The target is a BON domain-containing protein from Burkholderiaceae.

Target sequence: MAQTGAPSGANPPGVVPPHGLTSGAPSAGSNTSDTIITARAKAALASADGVQSNDVHVTTERATVTLTGTVADAAQRDRAGSVVQHLDGVTSVTNLLQVGKPAH

Starting binder: SILEVREITIGPYTLRVERDEDNYRVEIRKDDGTVEIEAYIPANARDDAEEVVEIFIDYARRRA

Folding the sequences together gives this model.
Amino acid sequence: MAQTGAPSGANPPGVVPPHGLTSGAPSAGSNTSDTIITARAKAALASADGVQSNDVHVTTERATVTLTGTVADAAQRDRAGSVVQHLDGVTSVTNLLQVGKPAH
Amino acid sequence: SILEVREITIGPYTLRVERDEDNYRVEIRKDDGTVEIEAYIPANARDDAEEVVEIFIDYARRRA
Repeated sequence: MAQTGAPSGANPPGVVPPHGLTSGAPSAGSNTSDTIITARAKAALASADGVQSNDVHVTTERATVTLTGTVADAAQRDRAGSVVQHLDGVTSVTNLLQVGKPAH
Repeated sequence: SILEVREITIGPYTLRVERDEDNYRVEIRKDDGTVEIEAYIPANARDDAEEVVEIFIDYARRRA
């Protein structure tokens, strides 16, 4: 008799909607779309002198731009981060670019 | 609309816009055929796609 409420019958796990949506609603307010921010970042990086952007991948979520891939040296990594940080609509930059030593 | 333009040549660059059921694809290609930048925009986000096209045109004009 005491065991009747033990397993899945007492508290169904599916009652609460899933949290942490991968494509969650964008934050309220007048934020520029993450798609636009990604495009701005790609164009700005391709325009930046001294940055080889052909191995740079850009992803944006909630106005946070993440840079991944490989650049030739630390100066290029730092410049890529700075370029993106100064773009309209960018809240922050997560710079995960790796430095690939032999560019030449 | 700028999205109905399928191809624009800007100096050594070509901007191309393609659309299917799912996405707009906007690219800048160099004259050697290399894709220099590209972006995918959901097909239901037409205003975003127009803005991306303008961003890429500006990129090509600055580089041309």

Every structure and effect described here comes from a computational prediction, not a measurement.

## Step 1: Val52, Phe56, Tyr59

The binder's helix takes isoleucine in place of Val52, alanine in place of Phe56 and phenylalanine in place of Tyr59. Val52 and Phe56 rest on target Ala39, while Tyr59 covers target Ala43, Ala46 and Ser47. The variant is predicted to bind far less avidly than the starting design, which remains the running best. No reliable complex emerges. Losing the Phe56 ring may hollow out the interface, but its effect is not isolated.

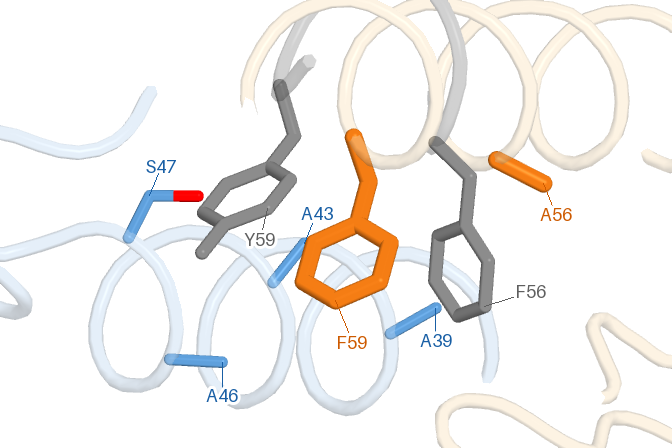
Phenylalanine for Tyr59 and alanine for Phe56 beside target Ala39, Ala43, Ala46 and Ser47, with old side chains gray, new ones orange and target residues blue. In every panel, a dashed line is a polar contact in that particular model; the description keeps to bonds found in a majority of the models.

## Step 2: Ala39, Arg46

The binder receives glutamine in place of its own Ala39, a fourth-strand residue that grazes target Lys42, and glutamate in place of Arg46, which has no lasting contact. With these mutations, binding is expected to improve, and the variant becomes the running best. Gln39 hydrogen-bonds to the backbone of target Thr35 and Ala39 and lies against target Thr38 and Ala39. Binder Ile37 also gains contact with target Ala46, and binder Asp48 with target Thr35. Glutamine's reach and polar tip are the likelier cause, although Glu46, still off the interface, could contribute through charge.

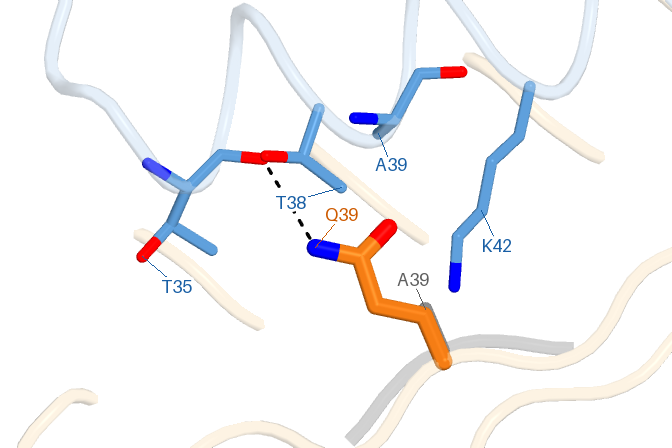
Glutamine for binder Ala39 near target Thr35, Thr38, Ala39 and Lys42, with the old binder overlaid on the new pose.

## Step 3: Ile41, Ala45

Leucine goes in place of binder Ile41, which touches target Thr35, and serine in place of Ala45, a loop residue without a steady partner. The pair makes predicted binding weaker and is dropped. Leu41 still meets Thr35 and Ser45 stays unengaged, so the contacts do not explain the loss.

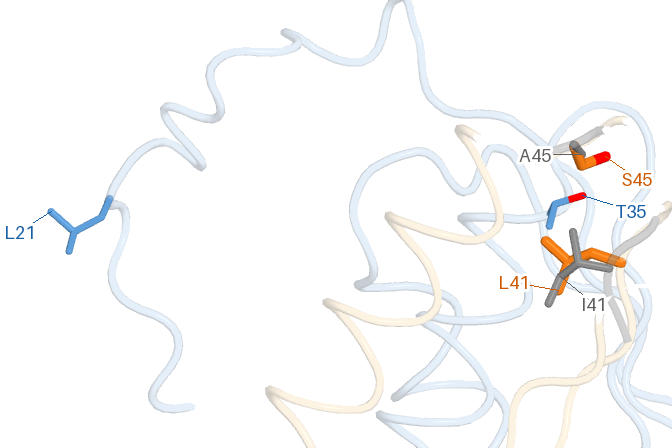
Leucine for Ile41 and serine for Ala45, with target Leu21 and Thr35.

## Step 4: Asp47, Val52, Phe56

The binder takes threonine in place of Asp47, phenylalanine in place of Val52 and leucine in place of Phe56. Asp47 has no stable contact; the other two meet target Ala39. In the prediction, this appears to impair binding severely, and the running best stands. The variant cannot be placed with confidence. Packing around Ala39 may depend on shape as well as hydrophobicity.

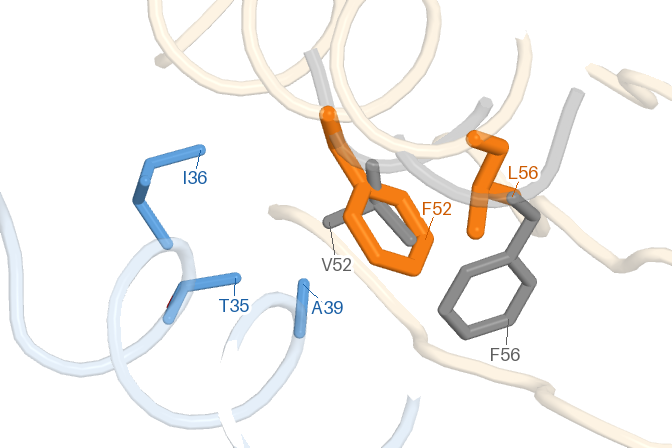
Phenylalanine for Val52 and leucine for Phe56, with target Thr35, Ile36 and Ala39.

## Step 5: Glu38, Ala43

Glutamine goes in place of binder Glu38, whose backbone hydrogen-bonds to target Lys42, and leucine in place of binder Ala43, an unengaged loop residue. The variant is expected to bind about as well as the running best and is not kept. Leu43 finds no partner, and Gln38 retains the bond, as suits an interaction made by the main chain.

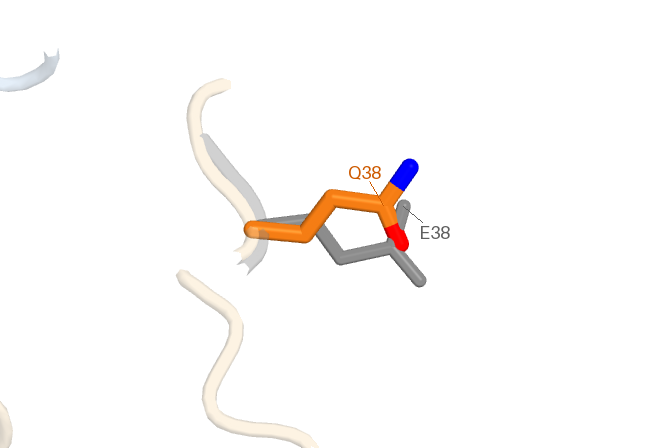
Glutamine for binder Glu38, with no target residue near enough to draw.

## Step 6: Ile37, Glu51

The binder has valine in place of Ile37, which contacts target Lys42, Ala43 and Ala46, and glutamine in place of Glu51, which leans on target Ile36. If these mutations were made, predicted binding would be essentially untouched, so neither is retained. Val37 reaches only Lys42, Gln51 stays on Ile36, and binder Asp48 loses target Ser33 and Ile36. The interface seems to have some slack here.

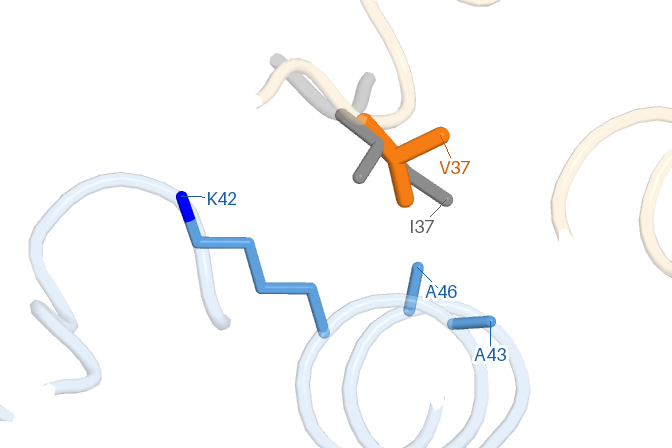
Valine for Ile37, with target Lys42, Ala43 and Ala46.

## Step 7: Glu46, Asp48

Threonine goes in place of binder Glu46, which is off the interface, and serine in place of Asp48, which hydrogen-bonds to target Ser33 and touches Thr35 and Ile36. This makes computed binding much weaker and is discarded. There is no dependable pose to inspect, but serine may lack the reach or charge useful at position 48.

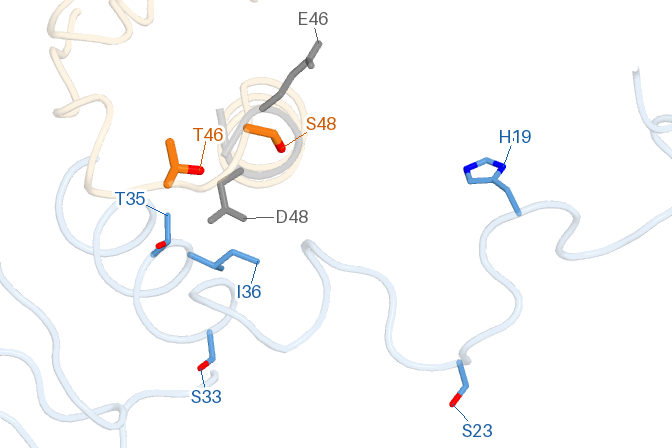
Serine for Asp48 and threonine for Glu46, with target residues including Ser33, Thr35 and Ile36.

## Step 8: Asp48, Ile55

The binder takes phenylalanine in place of Asp48, the partner of target Ser33, Thr35 and Ile36, and tryptophan in place of Ile55, which lies on target Ala39 and Arg40. The pair appears to impair modelled binding greatly and is set aside. No convincing complex forms. The two large rings may crowd the target helix, and phenylalanine cannot supply aspartate's side-chain hydrogen bond.

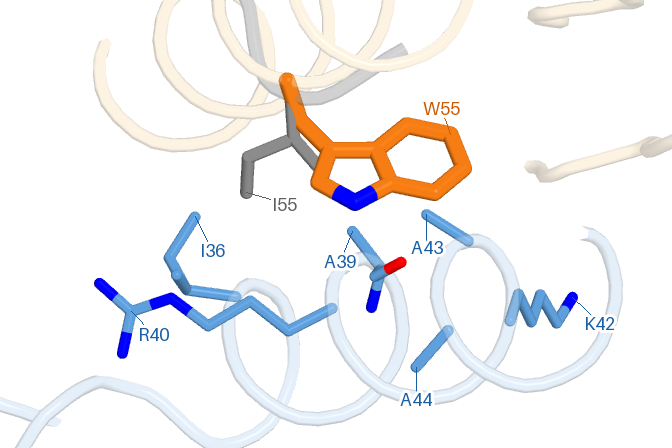
Tryptophan for Ile55, overlaid on the earlier pose, near target Ile36, Ala39, Arg40 and Ala43.

## Step 9: Gln39, Arg63

Tryptophan goes in place of binder Gln39, which bonds to the backbone of target Thr35 and Ala39, and serine in place of Arg63, which bonds to that of target Ser47. The variant is predicted to bind far less avidly, leaving the running best unchanged. Trp39 spreads over target Thr35, Thr38, Ala39 and Lys42 without those hydrogen bonds, and Ser63 disengages. Binder Phe56 gains target Ala43 as Ile37 loses it, and binder Glu38 loses its bond to Lys42. Extra packing seems a poor exchange for the polar contacts.

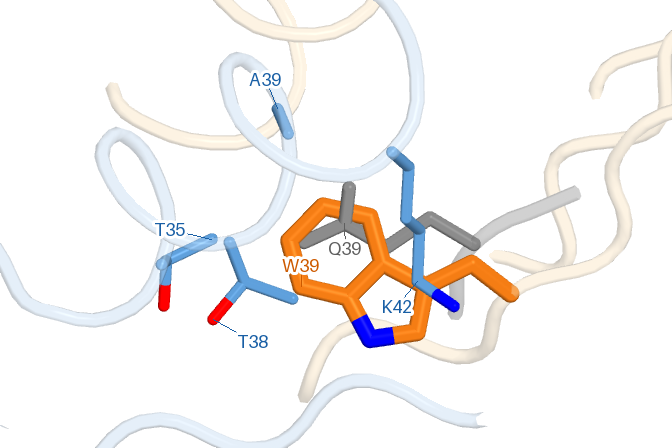
Tryptophan for Gln39, with target Thr35, Thr38, Ala39 and Lys42.

## Step 10: Glu36, Ile55, Arg63

The binder receives aspartate in place of the unengaged Glu36, asparagine in place of Ile55 and isoleucine in place of Arg63. Ile55 covers target Ala39 and Arg40; Arg63 bonds to target Ser47. If these were made, binding would be expected to suffer badly, so none is kept. The docking is uncertain. A polar amide in the hydrophobic patch is one plausible cause, and losing a hydrogen-bonding side chain at 63 is another.

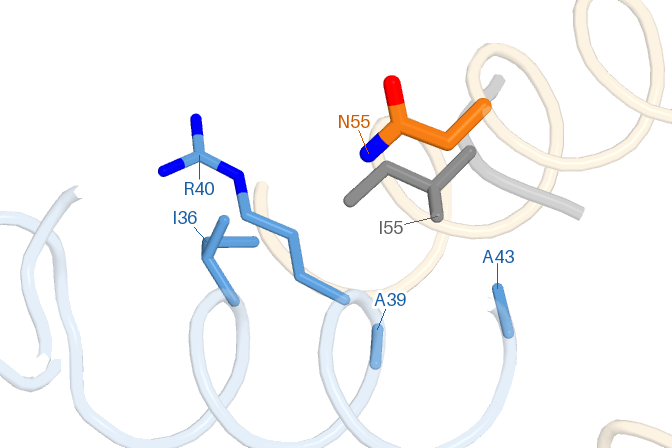
Asparagine for Ile55, overlaid on the earlier pose, with target Ile36, Ala39, Arg40 and Ala43.

## Step 11: Asn44, Tyr59

Valine goes in place of binder Asn44, a loop residue with no steady contact, and tryptophan in place of Tyr59, which covers target Ala43, Ala46 and Ser47. The pair makes predicted binding much weaker and is dropped. Trp59 keeps those neighbors and adds hydrogen bonds to Ser47 and the Ala43 backbone, while Val44 brushes target Thr35. However, the binder shifts: despite some new packing, its Gln39 loses both bonds to the target backbone, and its Ile37 leaves target Lys42. Local gains may come at the cost of the overall fit.

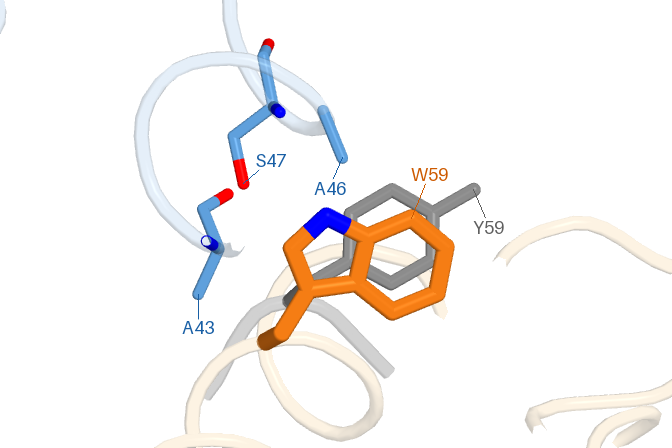
Tryptophan for Tyr59 near target Ala43, Ala46 and Ser47, with the old binder overlaid on the new pose.

## Step 12: Glu36, Asn44, Asp48

The binder takes valine in place of Glu36, lysine in place of Asn44 and glutamate in place of Asp48. Of the old residues only Asp48 engages the target, at Ser33, Thr35 and Ile36. The set appears to have little effect on computed binding and is not adopted. Glu48 hydrogen-bonds to Ser33 and Thr35 but leaves Ile36, Val36 skims target Ala46, and Lys44 stays free. The longer acid seems an adequate substitute.

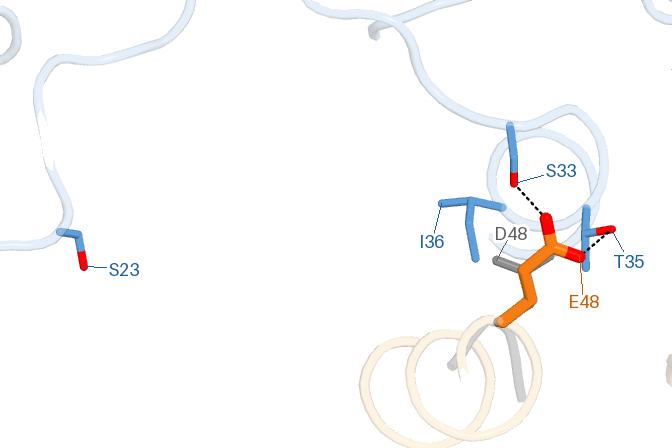
Glutamate for Asp48, with target Ser23, Ser33, Thr35 and Ile36.

## Step 13: Glu38, Glu51, Phe56

Aspartate goes in place of both binder Glu38 and Glu51, and valine in place of Phe56. These contact target Lys42, Ile36 and Ala39, respectively. The variant is expected to bind far less avidly than the running best and is discarded. It has no trustworthy pose. As in steps 1 and 4, a smaller residue at 56 accompanies a large loss, which implicates the ring without proving its role.

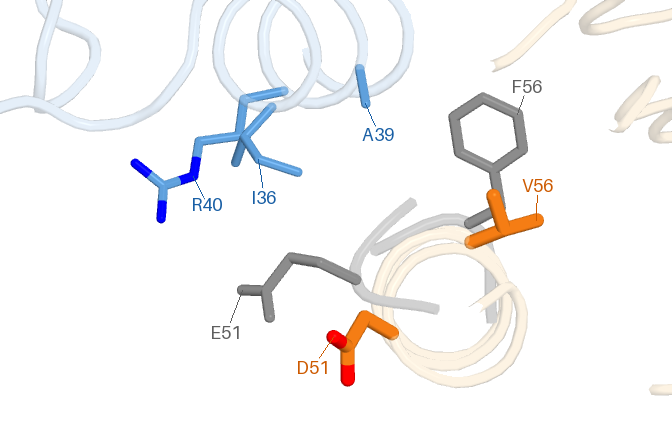
Aspartate for Glu51 and valine for Phe56, overlaid on the earlier pose, with target Ile36, Ala39 and Arg40.

## Step 14: Gln39, Glu46, Asp47

The binder has isoleucine in place of Gln39, valine in place of Glu46 and asparagine in place of Asp47. Only Gln39 has steady partners: target Thr35, Thr38 and Ala39. With these mutations, modelled binding would be heavily compromised, and the running best holds. No reliable placement is found. A likely factor is that isoleucine's side chain cannot hydrogen-bond to the target backbone.

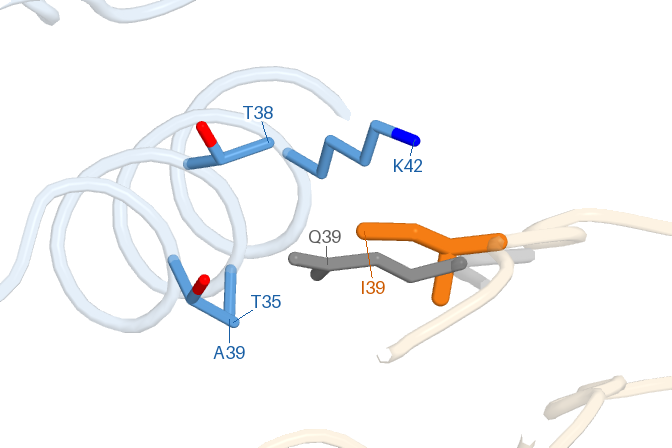
Isoleucine for Gln39, overlaid on the earlier pose, with target Thr35, Thr38, Ala39 and Lys42.

## Step 15: Ile8, Ala45, Arg63

Methionine goes in place of both Ile8, in the binder's first strand, and Ala45, neither in steady contact. Asparagine goes in place of Arg63, which bonds to the backbone of target Ser47. Together they make predicted binding stronger, and all three enter the running best. Asn63 hydrogen-bonds to Ser47, Met45 lightly touches target Thr35, and binder Ile37 loses target Ala46. A compact amide may suit the serine well, but the methionines could share the credit.

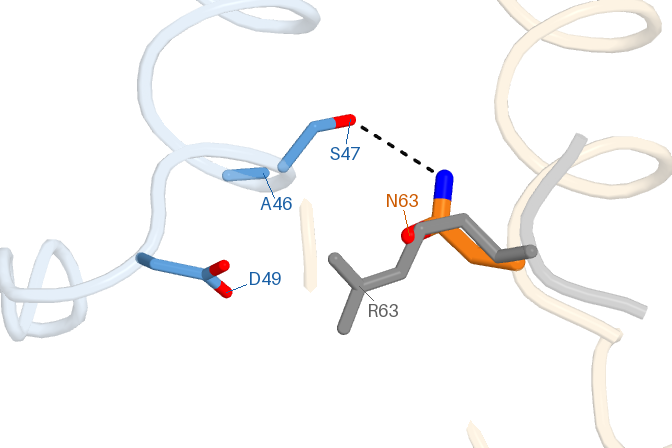
Asparagine for Arg63, with target Ala46, Ser47 and Asp49.

## Step 16: Ile41, Tyr59

The binder takes tyrosine in place of Ile41, which rests on target Thr35, and leucine in place of Tyr59, which spans target Ala43, Ala46 and Ser47. This appears to impair predicted binding sharply and is not kept. The complex is too uncertain to read. Tyrosine may be too bulky at 41, or leucine may poorly replace a flat ring at 59.

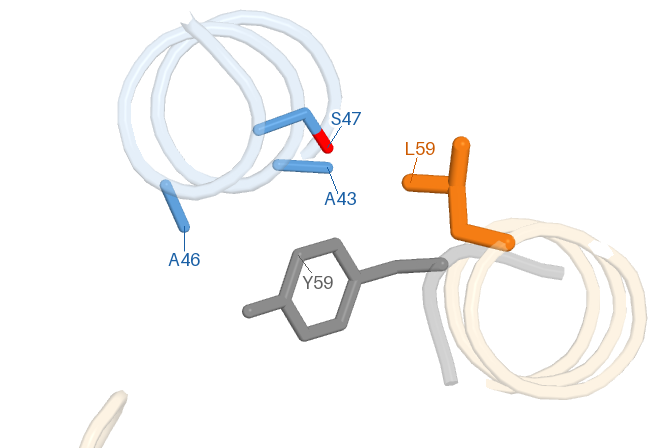
Leucine for Tyr59, overlaid on the earlier pose, with target Ala43, Ala46 and Ser47.

## Step 17: Glu27, Asp47, Tyr59

Valine goes in place of Glu27, in the binder's third strand, alanine in place of Asp47 and phenylalanine in place of Tyr59. Only Tyr59 engages the target, at Ala43, Ala46 and Ser47. The variant is predicted to bind about as well as the running best, which stays. Phe59 keeps the same contacts, Val27 and Ala47 make none, and binder Ile37 regains target Ala46. The hydroxyl therefore seems dispensable, pointing to positions 52 or 56 for the loss in step 1.

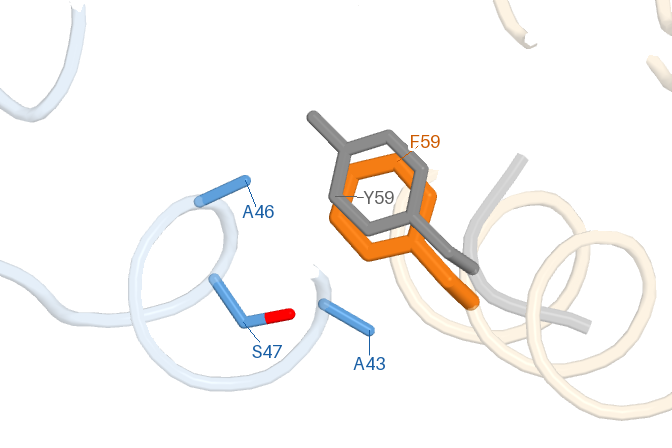
Phenylalanine for Tyr59, with target Ala43, Ala46 and Ser47.

## Step 18: Ile41, Glu51, Ile55

The binder receives lysine in place of Ile41 and glutamine in place of both Glu51 and Ile55. Ile41 meets target Thr35, Glu51 touches target Ile36 and forms a salt bridge with Arg40, and Ile55 covers target Ala39 and Arg40. If these were made, binding would be expected to weaken greatly, so they are dropped. No credible pose results, plausibly because two hydrophobic side chains and a charge pair disappear together.

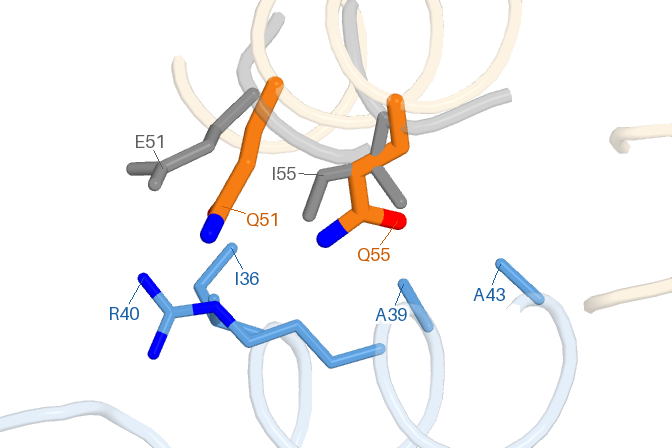
Glutamine for Ile55 and Glu51, overlaid on the earlier pose, with target Ile36, Ala39, Arg40 and Ala43.

## Step 19: Glu36, Asp48

Valine goes in place of the binder's unengaged Glu36, and glutamate in place of Asp48, which contacts target Ser33, Thr35 and Ile36. The pair leaves computed binding much the same and is not retained. Glu48 touches and hydrogen-bonds to Thr35 alone, Val36 grazes target Ala46, and binder Glu51 loses its salt bridge to target Arg40. Either acid seems to serve at 48, and the bridge looks optional.

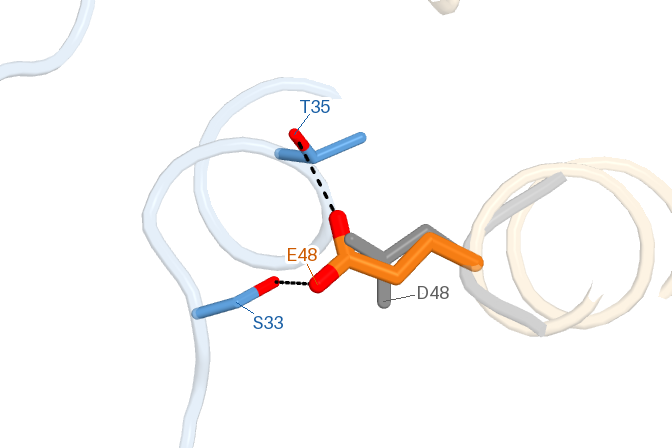
Glutamate for Asp48 near target Ser33 and Thr35, with the old binder overlaid on the new pose.

## The resulting design

The best design overall is that of step 15: SILEVREMTIGPYTLRVERDEDNYRVEIRKDDGTVEIEQYIPANMEDDAEEVVEIFIDYARRNA

It carries Gln39 and Glu46 from step 2, plus Met8, Met45 and Asn63. It is predicted to bind better than the starting design, with a confidently modelled interface.

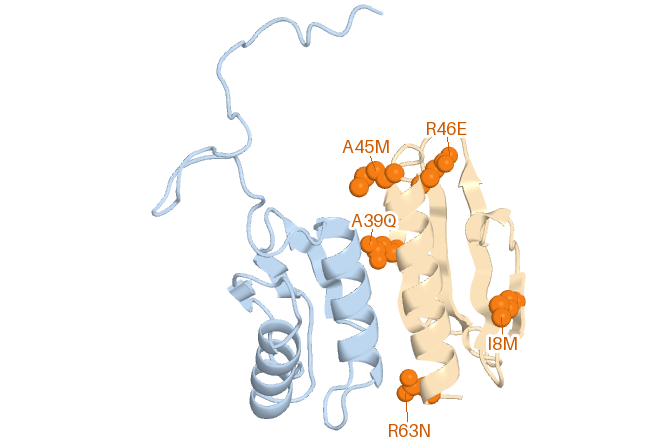
The final complex, with the target pale blue, the binder pale orange and side chains that differ from the start as orange spheres.

## What the predictions favor

The predictions favor a binder that lays a helix and a strand against the target's alanine-rich helix, from Thr35 to Ser47. Because every step combines mutations, the preferences at individual positions are inferences.

At the center, the favored binder residues are hydrophobic and closely fitted: Val52, Ile55 and Phe56 around target Ala39, Ile41 on target Thr35, and tyrosine or phenylalanine at 59 over target Ala43, Ala46 and Ser47. Around them, the preference is for hydrogen bonds: glutamine at 39 to the target backbone, aspartate or glutamate at 48 to target Ser33 or Thr35, and asparagine at 63 to target Ser47. There is some latitude for valine at binder position 37, glutamine at 51, and glutamine at 38, which bonds to target Lys42 through its backbone.

The binder changes to avoid are those that accompany large predicted losses: shrinking Phe56 or enlarging Val52, tryptophan or a polar residue at 55, tryptophan or leucine at 59, tyrosine or lysine at 41, a hydrophobic replacement for Gln39, and removal of the acid at 48. Added bulk is a poor trade when the hydrogen bonds from the binder's strand are lost with it.